Substitutions in a nanobody against a Nisaea SRPBCC domain-containing protein

The target is an SRPBCC domain-containing protein from Nisaea: MTLTFLKSPRGADPVVVEGRFKVPPERLFRAWTTPEDLLNWFGGDNMLETAKVDLRTGGSWHFTFEEKDGTRDVLHGEYLEVEAPSRLVFSWRHHKLTEAGRGEDTPASEVTLTFEADGEETFMRLVHRHVESEGSRSNIGGGWEASFSKIRALVEETATETAPLETA

The starting nanobody, numbered sequentially rather than by an antibody scheme, is: EVQLVESGGGLVQAGGSLRLSCAASGFTVGDYSMGWYRQAPGKQRVVVASINRRGRTFYANSVKGRFTISRDNAKNTVYLQMNSLKPEDTAVYYCARLDFEGWGYTASWGQGTQVTVSS

This is the structural model for those sequences.
Amino acid sequence: MTLTFLKSPRGADPVVVEGRFKVPPERLFRAWTTPEDLLNWFGGDNMLETAKVDLRTGGSWHFTFEEKDGTRDVLHGEYLEVEAPSRLVFSWRHHKLTEAGRGEDTPASEVTLTFEADGEETFMRLVHRHVESEGSRSNIGGGWEASFSKIRALVEETATETAPLETA
Amino acid sequence: EVQLVESGGGLVQAGGSLRLSCAASGFTVGDYSMGWYRQAPGKQRVVVASINRRGRTFYANSVKGRFTISRDNAKNTVYLQMNSLKPEDTAVYYCARLDFEGWGYTASWGQGTQVTVSS
């Protein structure tokens, strides 16, 4: 299976995912920052249950989704930089919620997103740094690959990326 | 062993309908998130629709309102009803079982079924 968006070797630090999207930067920025859009694409195919966003430098974000064993994953962090529509930087922590209570947070990692206009397209690049283990970095890389696919599917109105636009 | 077998593809005129089936074995479809993906020649495989364990669905913008994902737990089968088909829907369609581990995931794929929509 050809990976479309993941550019770093599996398990490498940082994880680098990037691609071109047939929408302006504002639309992609909105997809990453609007709870309605986040609920549609974030969390891979195990869709978010909740998405809370306080979009400002120093504001927090908090996402919850259910795992197949009935526990919940909580992803959360703080926005470190908010530069609409071109740049978003946030910290990333994860813990589980079980019947026994709240698990320990992972050490903070950091996501940097950039959106660079290129004509009618946007180049979106994600760099995820400071994820501790090679296994976690490999899993996160797969998750971001799938996420970029869902984002493209969510925001683009046509699926034709490389095919000629002319007919007959 | 996990197996996914797609069927129901074929040649259809624009505006027509097809129903794809994904027969699963080795696991219960209701216990997993399941998805339909498609790949045109020379292009990347992209998500079309998915359904989670609780029945919540996702649809690509290009198919929303035209395609419906569903499942029948008694038959251990996932379906994609495709209406109002367009030539742009021409692709190999793949069924996937999605396994989440923390934030990341892996997919188990079927072999695919060809859908060709003529003008």

Nothing here has been measured; all structures and effects on binding are computed predictions.

The first variant, L98->K in the binder's CDR3, is computed to be unfavorable. Leucine rests against target D45, and a lysine might seem a natural partner for that carboxylate. With lysine, however, the prediction settles on no reliable binding pose, so there is no evidence that a salt bridge forms. The starting design remains the incumbent.

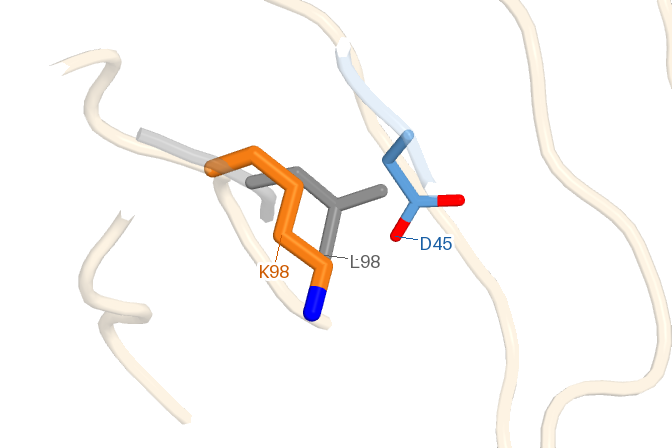
L98->K beside target D45, with the old side chain in gray, the new one in orange and the target in blue. Each close-up shows one of several predicted models, with close polar atoms joined by dashes; the text counts only contacts that most of the models share.

F58->R, in CDR2, is predicted to destabilize the complex severely. The phenylalanine lies against target N40, K150 and A153, while the arginine variant cannot be placed with confidence. A plausible reading is that the ring suits the methyl of A153 and the aliphatic stem of K150, whereas arginine brings a positive charge toward that lysine. The binder keeps F58.

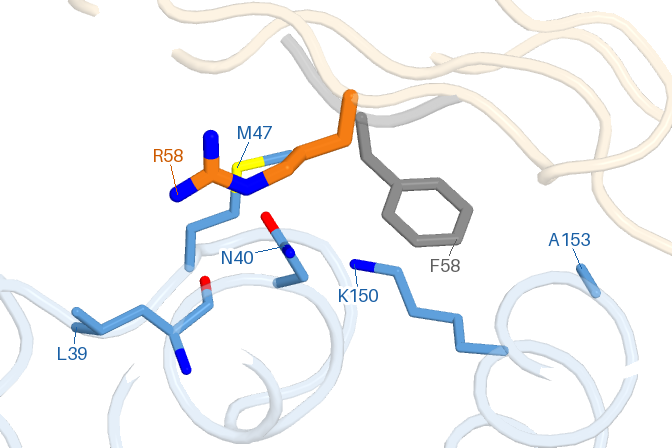
F58->R laid onto the earlier design's pose, with target L39, N40, M47, K150 and A153.

F100->W, in CDR3, comes out far ahead in the prediction. Phenylalanine contacts the target loop at D45 and N46. Tryptophan preserves those contacts, hydrogen-bonds to the side chain and backbone of D45, and reaches G143 and A146 on a target helix. The larger indole appears to bridge loop and helix while supplying a donor that phenylalanine lacks. Binder S50, N52 and R56 also gain hydrogen bonds to the target backbone, although S50 loses its bond to D45 and the framework leaves target M1. This variant becomes the incumbent.

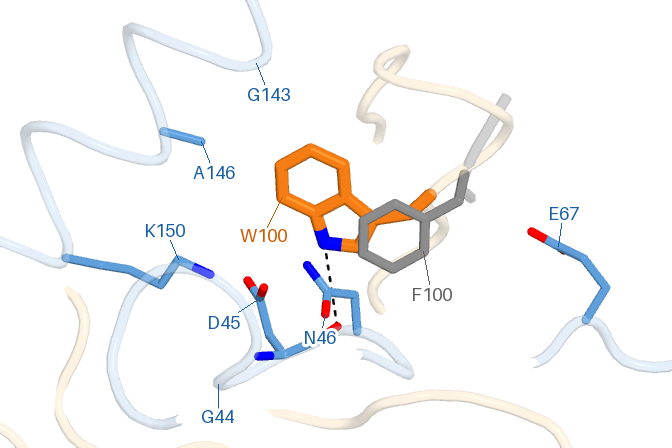
F100->W with target D45, N46, G143, A146 and nearby residues.

W100->D is expected to reduce affinity sharply. Aspartate still touches target D45 and forms a salt bridge with target K68, but it gives up the hydrogen bonds to D45 and the contacts with N46, G143 and A146. The ion pair apparently cannot replace the broad ring, and placing one carboxylate beside another may add to the cost. W100 stays.

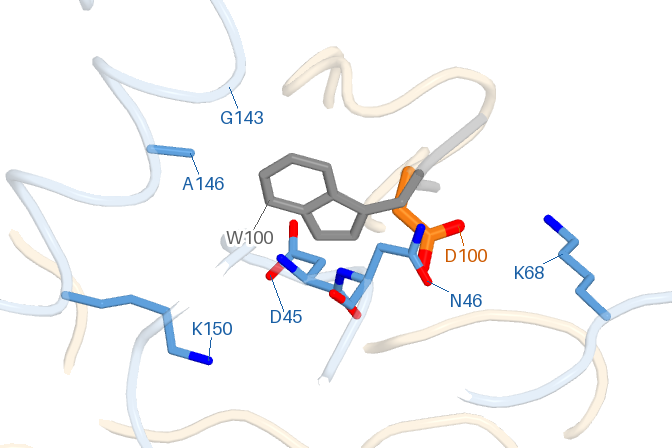
W100->D with target D45, N46, K68, G143 and A146.

The combination Y32->F + S33->M + R53->M is predicted to be strongly deleterious. Binder position 32 only grazes target K68 with either ring. M33 spreads over target D45, N46 and M47 but lacks the serine's hydrogen bond to the D45 backbone. M53 remains against target K68 while losing the arginine's contact with M47 and its hydrogen bond to the E66 backbone. Lost polar anchoring is a reasonable explanation, though no single substitution can be blamed. None is carried forward.

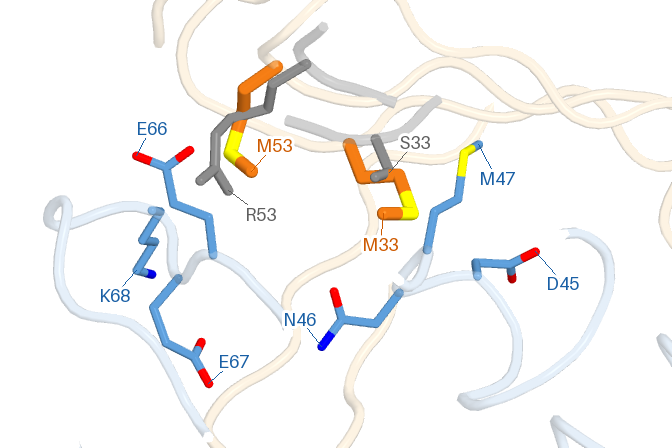
S33->M and R53->M with target D45, N46, M47, E66, E67 and K68.

Y32->D, in CDR1, comes out behind the incumbent in the prediction. The tyrosine's glancing contact with target K68 becomes a salt bridge, but the binder shifts on the target. Binder S50 and R56 lose their hydrogen bonds to the backbone of target G44 and G43, and binder F58 leaves target N40. These losses seem to outweigh both the ion pair and a new bond from binder N52 to the target D45 backbone. Y32 is retained.

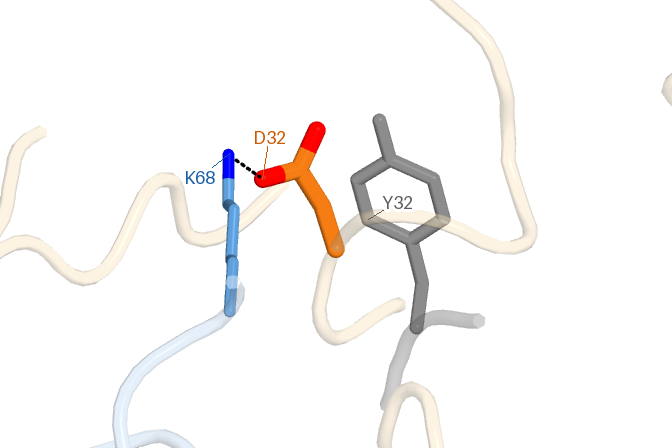
Y32->D beside target K68.

G104->N, in CDR3, is predicted to be neutral. Glycine scarcely reaches target N139, whereas asparagine settles against it, and elsewhere binder F58 loses contact with target W41. There appears to be room for a side chain here, but this one brings no net gain, and the incumbent is unchanged.

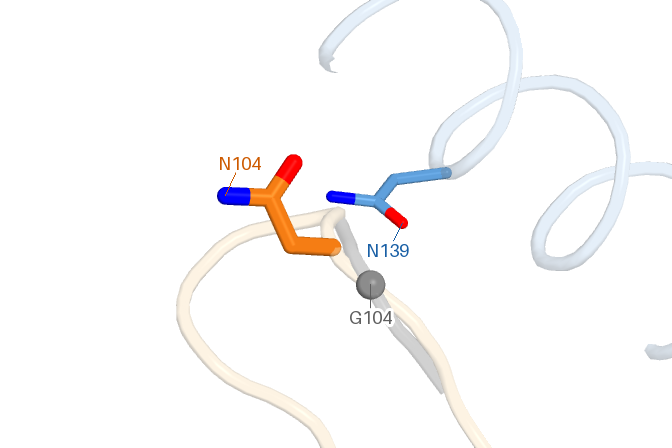
G104->N beside target N139.

W100->T is computed to be unfavorable. Threonine merely brushes target N46, with none of the indole's hydrogen bonding to D45 or its reach to G143 and A146. Binder Y37 picks up a hydrogen bond to target D45, but binder R53 and R54 come away from target M47. Since a small neutral residue also falls short, charge alone probably does not explain the aspartate result. The tryptophan is kept.

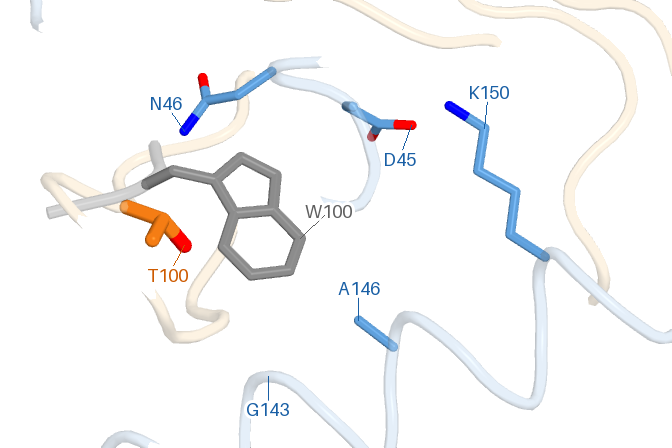
W100->T with target D45, N46, G143, A146 and K150.

G104->E is expected to enhance affinity. Where glycine offers almost no contact, glutamate lies against target S136 and N139 and hydrogen-bonds to both. Its length and acceptor oxygens probably let it engage these polar helix residues in a way the shorter asparagine does not. There are apparent costs: binder S50 and R56 lose bonds to the target backbone, and binder K43 and E101 sit near the like charges of target K22 and D73. Binder N61, meanwhile, gains a bond to the backbone of target L154. The incumbent now carries W100 and E104.

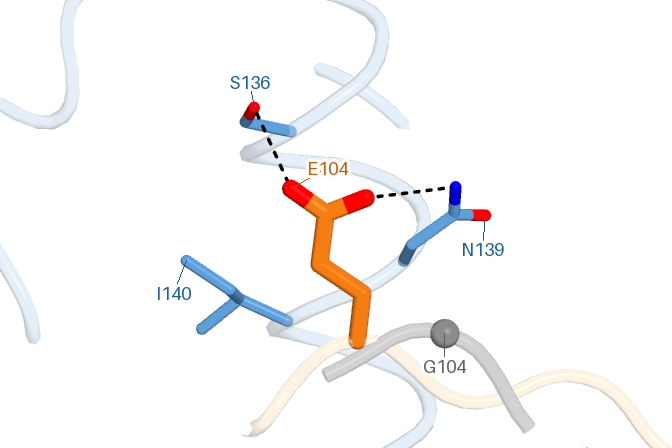
G104->E with target S136, N139 and I140.

T106->Y, further along CDR3, is predicted to destabilize the complex. Threonine has a marginal contact with target N139, and tyrosine finds no lasting partner on the target. So small a change in contacts does little to explain the result. The substitution is set aside.

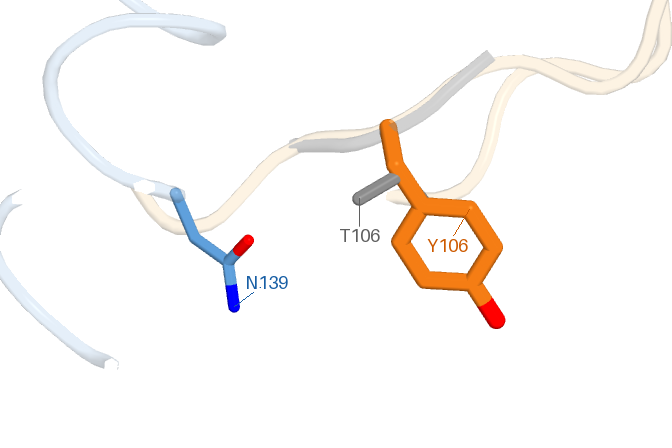
T106->Y beside target N139.

W100->D + T106->V + A107->S falls far behind in the prediction. In the incumbent, W100 spans the target loop and helix, T106 skims target N139, and A107 has no consistent contact. The variant yields no dependable pose to compare. Removing the tryptophan is the likeliest cause, given the earlier result for W100->D alone, but the other substitutions may contribute. The incumbent stands.

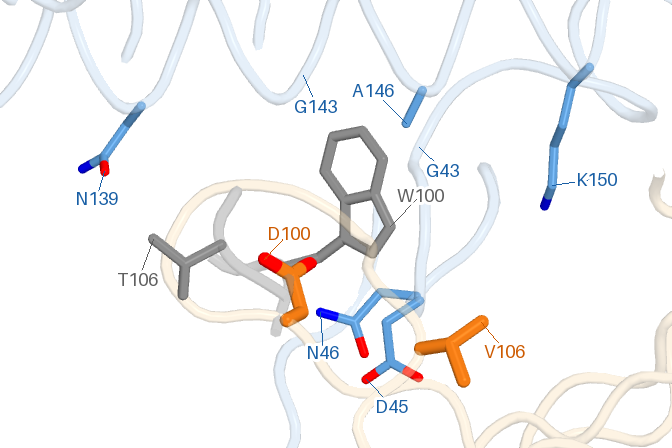
W100->D and T106->V with target D45, N46, N139, G143 and A146.

Y32->D, now in the design carrying E104, is computed to be highly unfavorable. Again a faint contact with target K68 turns into a salt bridge, and again the pose moves. Binder S33 and R56 gain contacts around target D45, M47 and L48, while framework Q44 loses its hold on target L3 and F5. In both backgrounds, the local attraction seems to come at the expense of the fit elsewhere. Tyrosine stays.

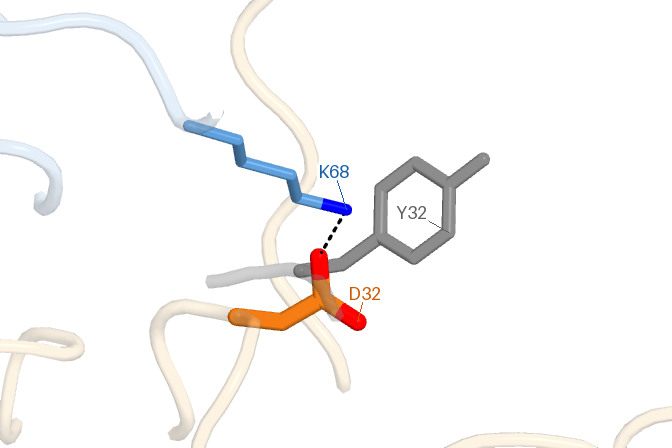
Y32->D with target K68.

L98->D is expected to reduce affinity greatly. Leucine's contact with target D45 disappears, and aspartate makes no stable contact in its place. Binder S33 also loses its hydrogen bond to the D45 backbone, and binder S50 and F58 lose contacts with the same target loop. Repulsion between carboxylates may contribute, but lysine is also unfavorable here, which suggests that the nonpolar leucine itself matters. L98 is retained.

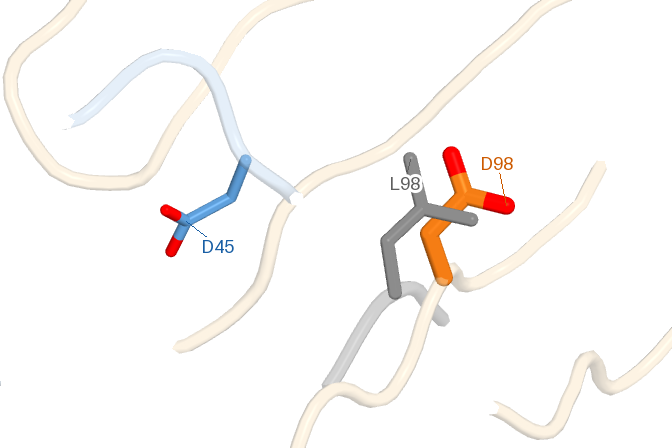
L98->D beside target D45.

W103->F + T106->Y + A107->P is predicted to stabilize the complex. Binder W103 sits in a hydrophobic pocket formed by target F42, F65, L75, W92, G143 and W144. Phenylalanine gives up F65 and L75, keeps the rest and adds I140. Binder Y106 now lies against target N139 and hydrogen-bonds to it, where threonine only grazed it. P107, like the alanine, has no persistent target contact.

Because T106->Y alone is unfavorable, the tyrosine's new role seems to depend on its companions. Proline may restrict the loop, or the smaller ring may seat it differently, but this variant cannot separate those effects. It becomes the incumbent with all three substitutions.

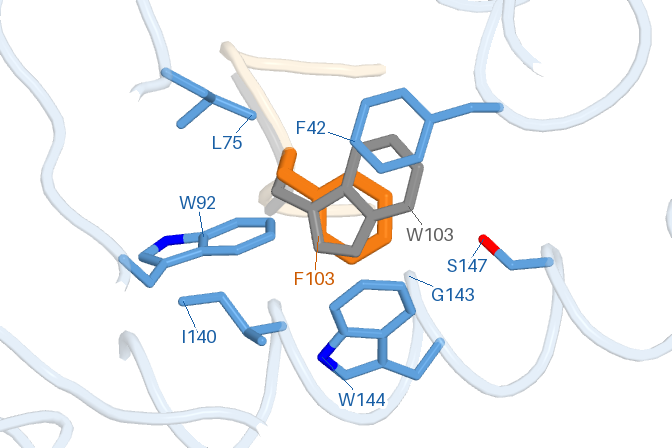
W103->F among target F42, L75, W92, I140, G143, W144 and S147.

The reversion F103->W, with Y106 and P107 left in place, is predicted to be deleterious. Tryptophan regains target L75 and touches S147 but loses I140. Binder W100 also loses its hydrogen bond to target D45, although binder S50 gains one. This comparison isolates a benefit of phenylalanine in the present loop, perhaps because the smaller ring fits the pocket while letting W100 stay bonded. F103 is kept.

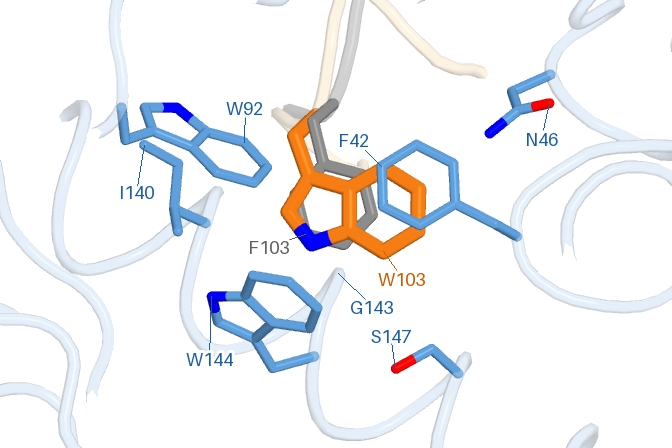
F103->W among target F42, W92, I140, G143, W144 and S147.

L98->Y comes out far behind in the prediction. Both side chains rest against target D45, and the changes elsewhere, including a new hydrogen bond from the backbone of binder G102 to target E67, look harmless. The contacts do not explain the outcome. Taken with lysine and aspartate, it suggests a position that tolerates neither charge nor a bulky polar ring, and leucine remains.

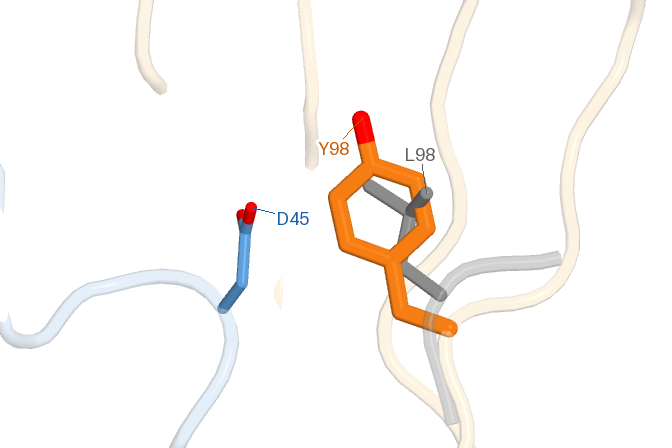
L98->Y beside target D45.

The best design overall carries F100->W + W103->F + G104->E + T106->Y + A107->P. It is computed to be far more favorable than the start, and its interface is predicted with confidence.

Its sequence is: EVQLVESGGGLVQAGGSLRLSCAASGFTVGDYSMGWYRQAPGKQRVVVASINRRGRTFYANSVKGRFTISRDNAKNTVYLQMNSLKPEDTAVYYCARLDWEGFEYYPSWGQGTQVTVSS

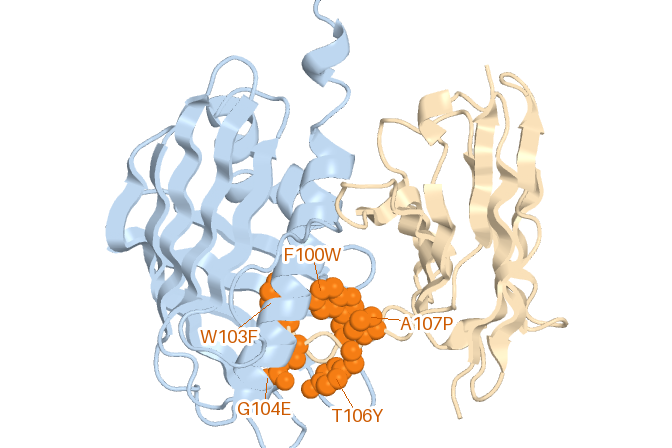
The final complex, with the target in pale blue, the binder in pale orange and the side chains that differ from the start as orange spheres.

The predictions favor a binder whose CDR3 engages the target's D45 loop, its hydrophobic pocket and the helix running from S136 past A146. At binder position 100 they favor tryptophan, which hydrogen-bonds to target D45 and reaches G143 and A146. Position 103 places an aromatic ring among target F42, W92, I140 and W144, with phenylalanine preferred to tryptophan in the final loop. Glutamate at 104 suits target S136 and N139. Tyrosine at 106 also bonds to N139, but is supported only in the company of F103 and P107.

Around that core, the predictions favor keeping binder L98 against target D45 and binder F58 against target A153. Binder S33 and R53 supply polar contacts to target D45 and E66 and are worth preserving, though they were only replaced as part of a group. The changes to avoid are small residues at binder position 100, charged residues or tyrosine at 98, arginine at 58 and aspartate at 32. A nearby opposite charge is a poor guide on its own: every variant that gains a salt bridge to target K68 is predicted to bind less well than its incumbent.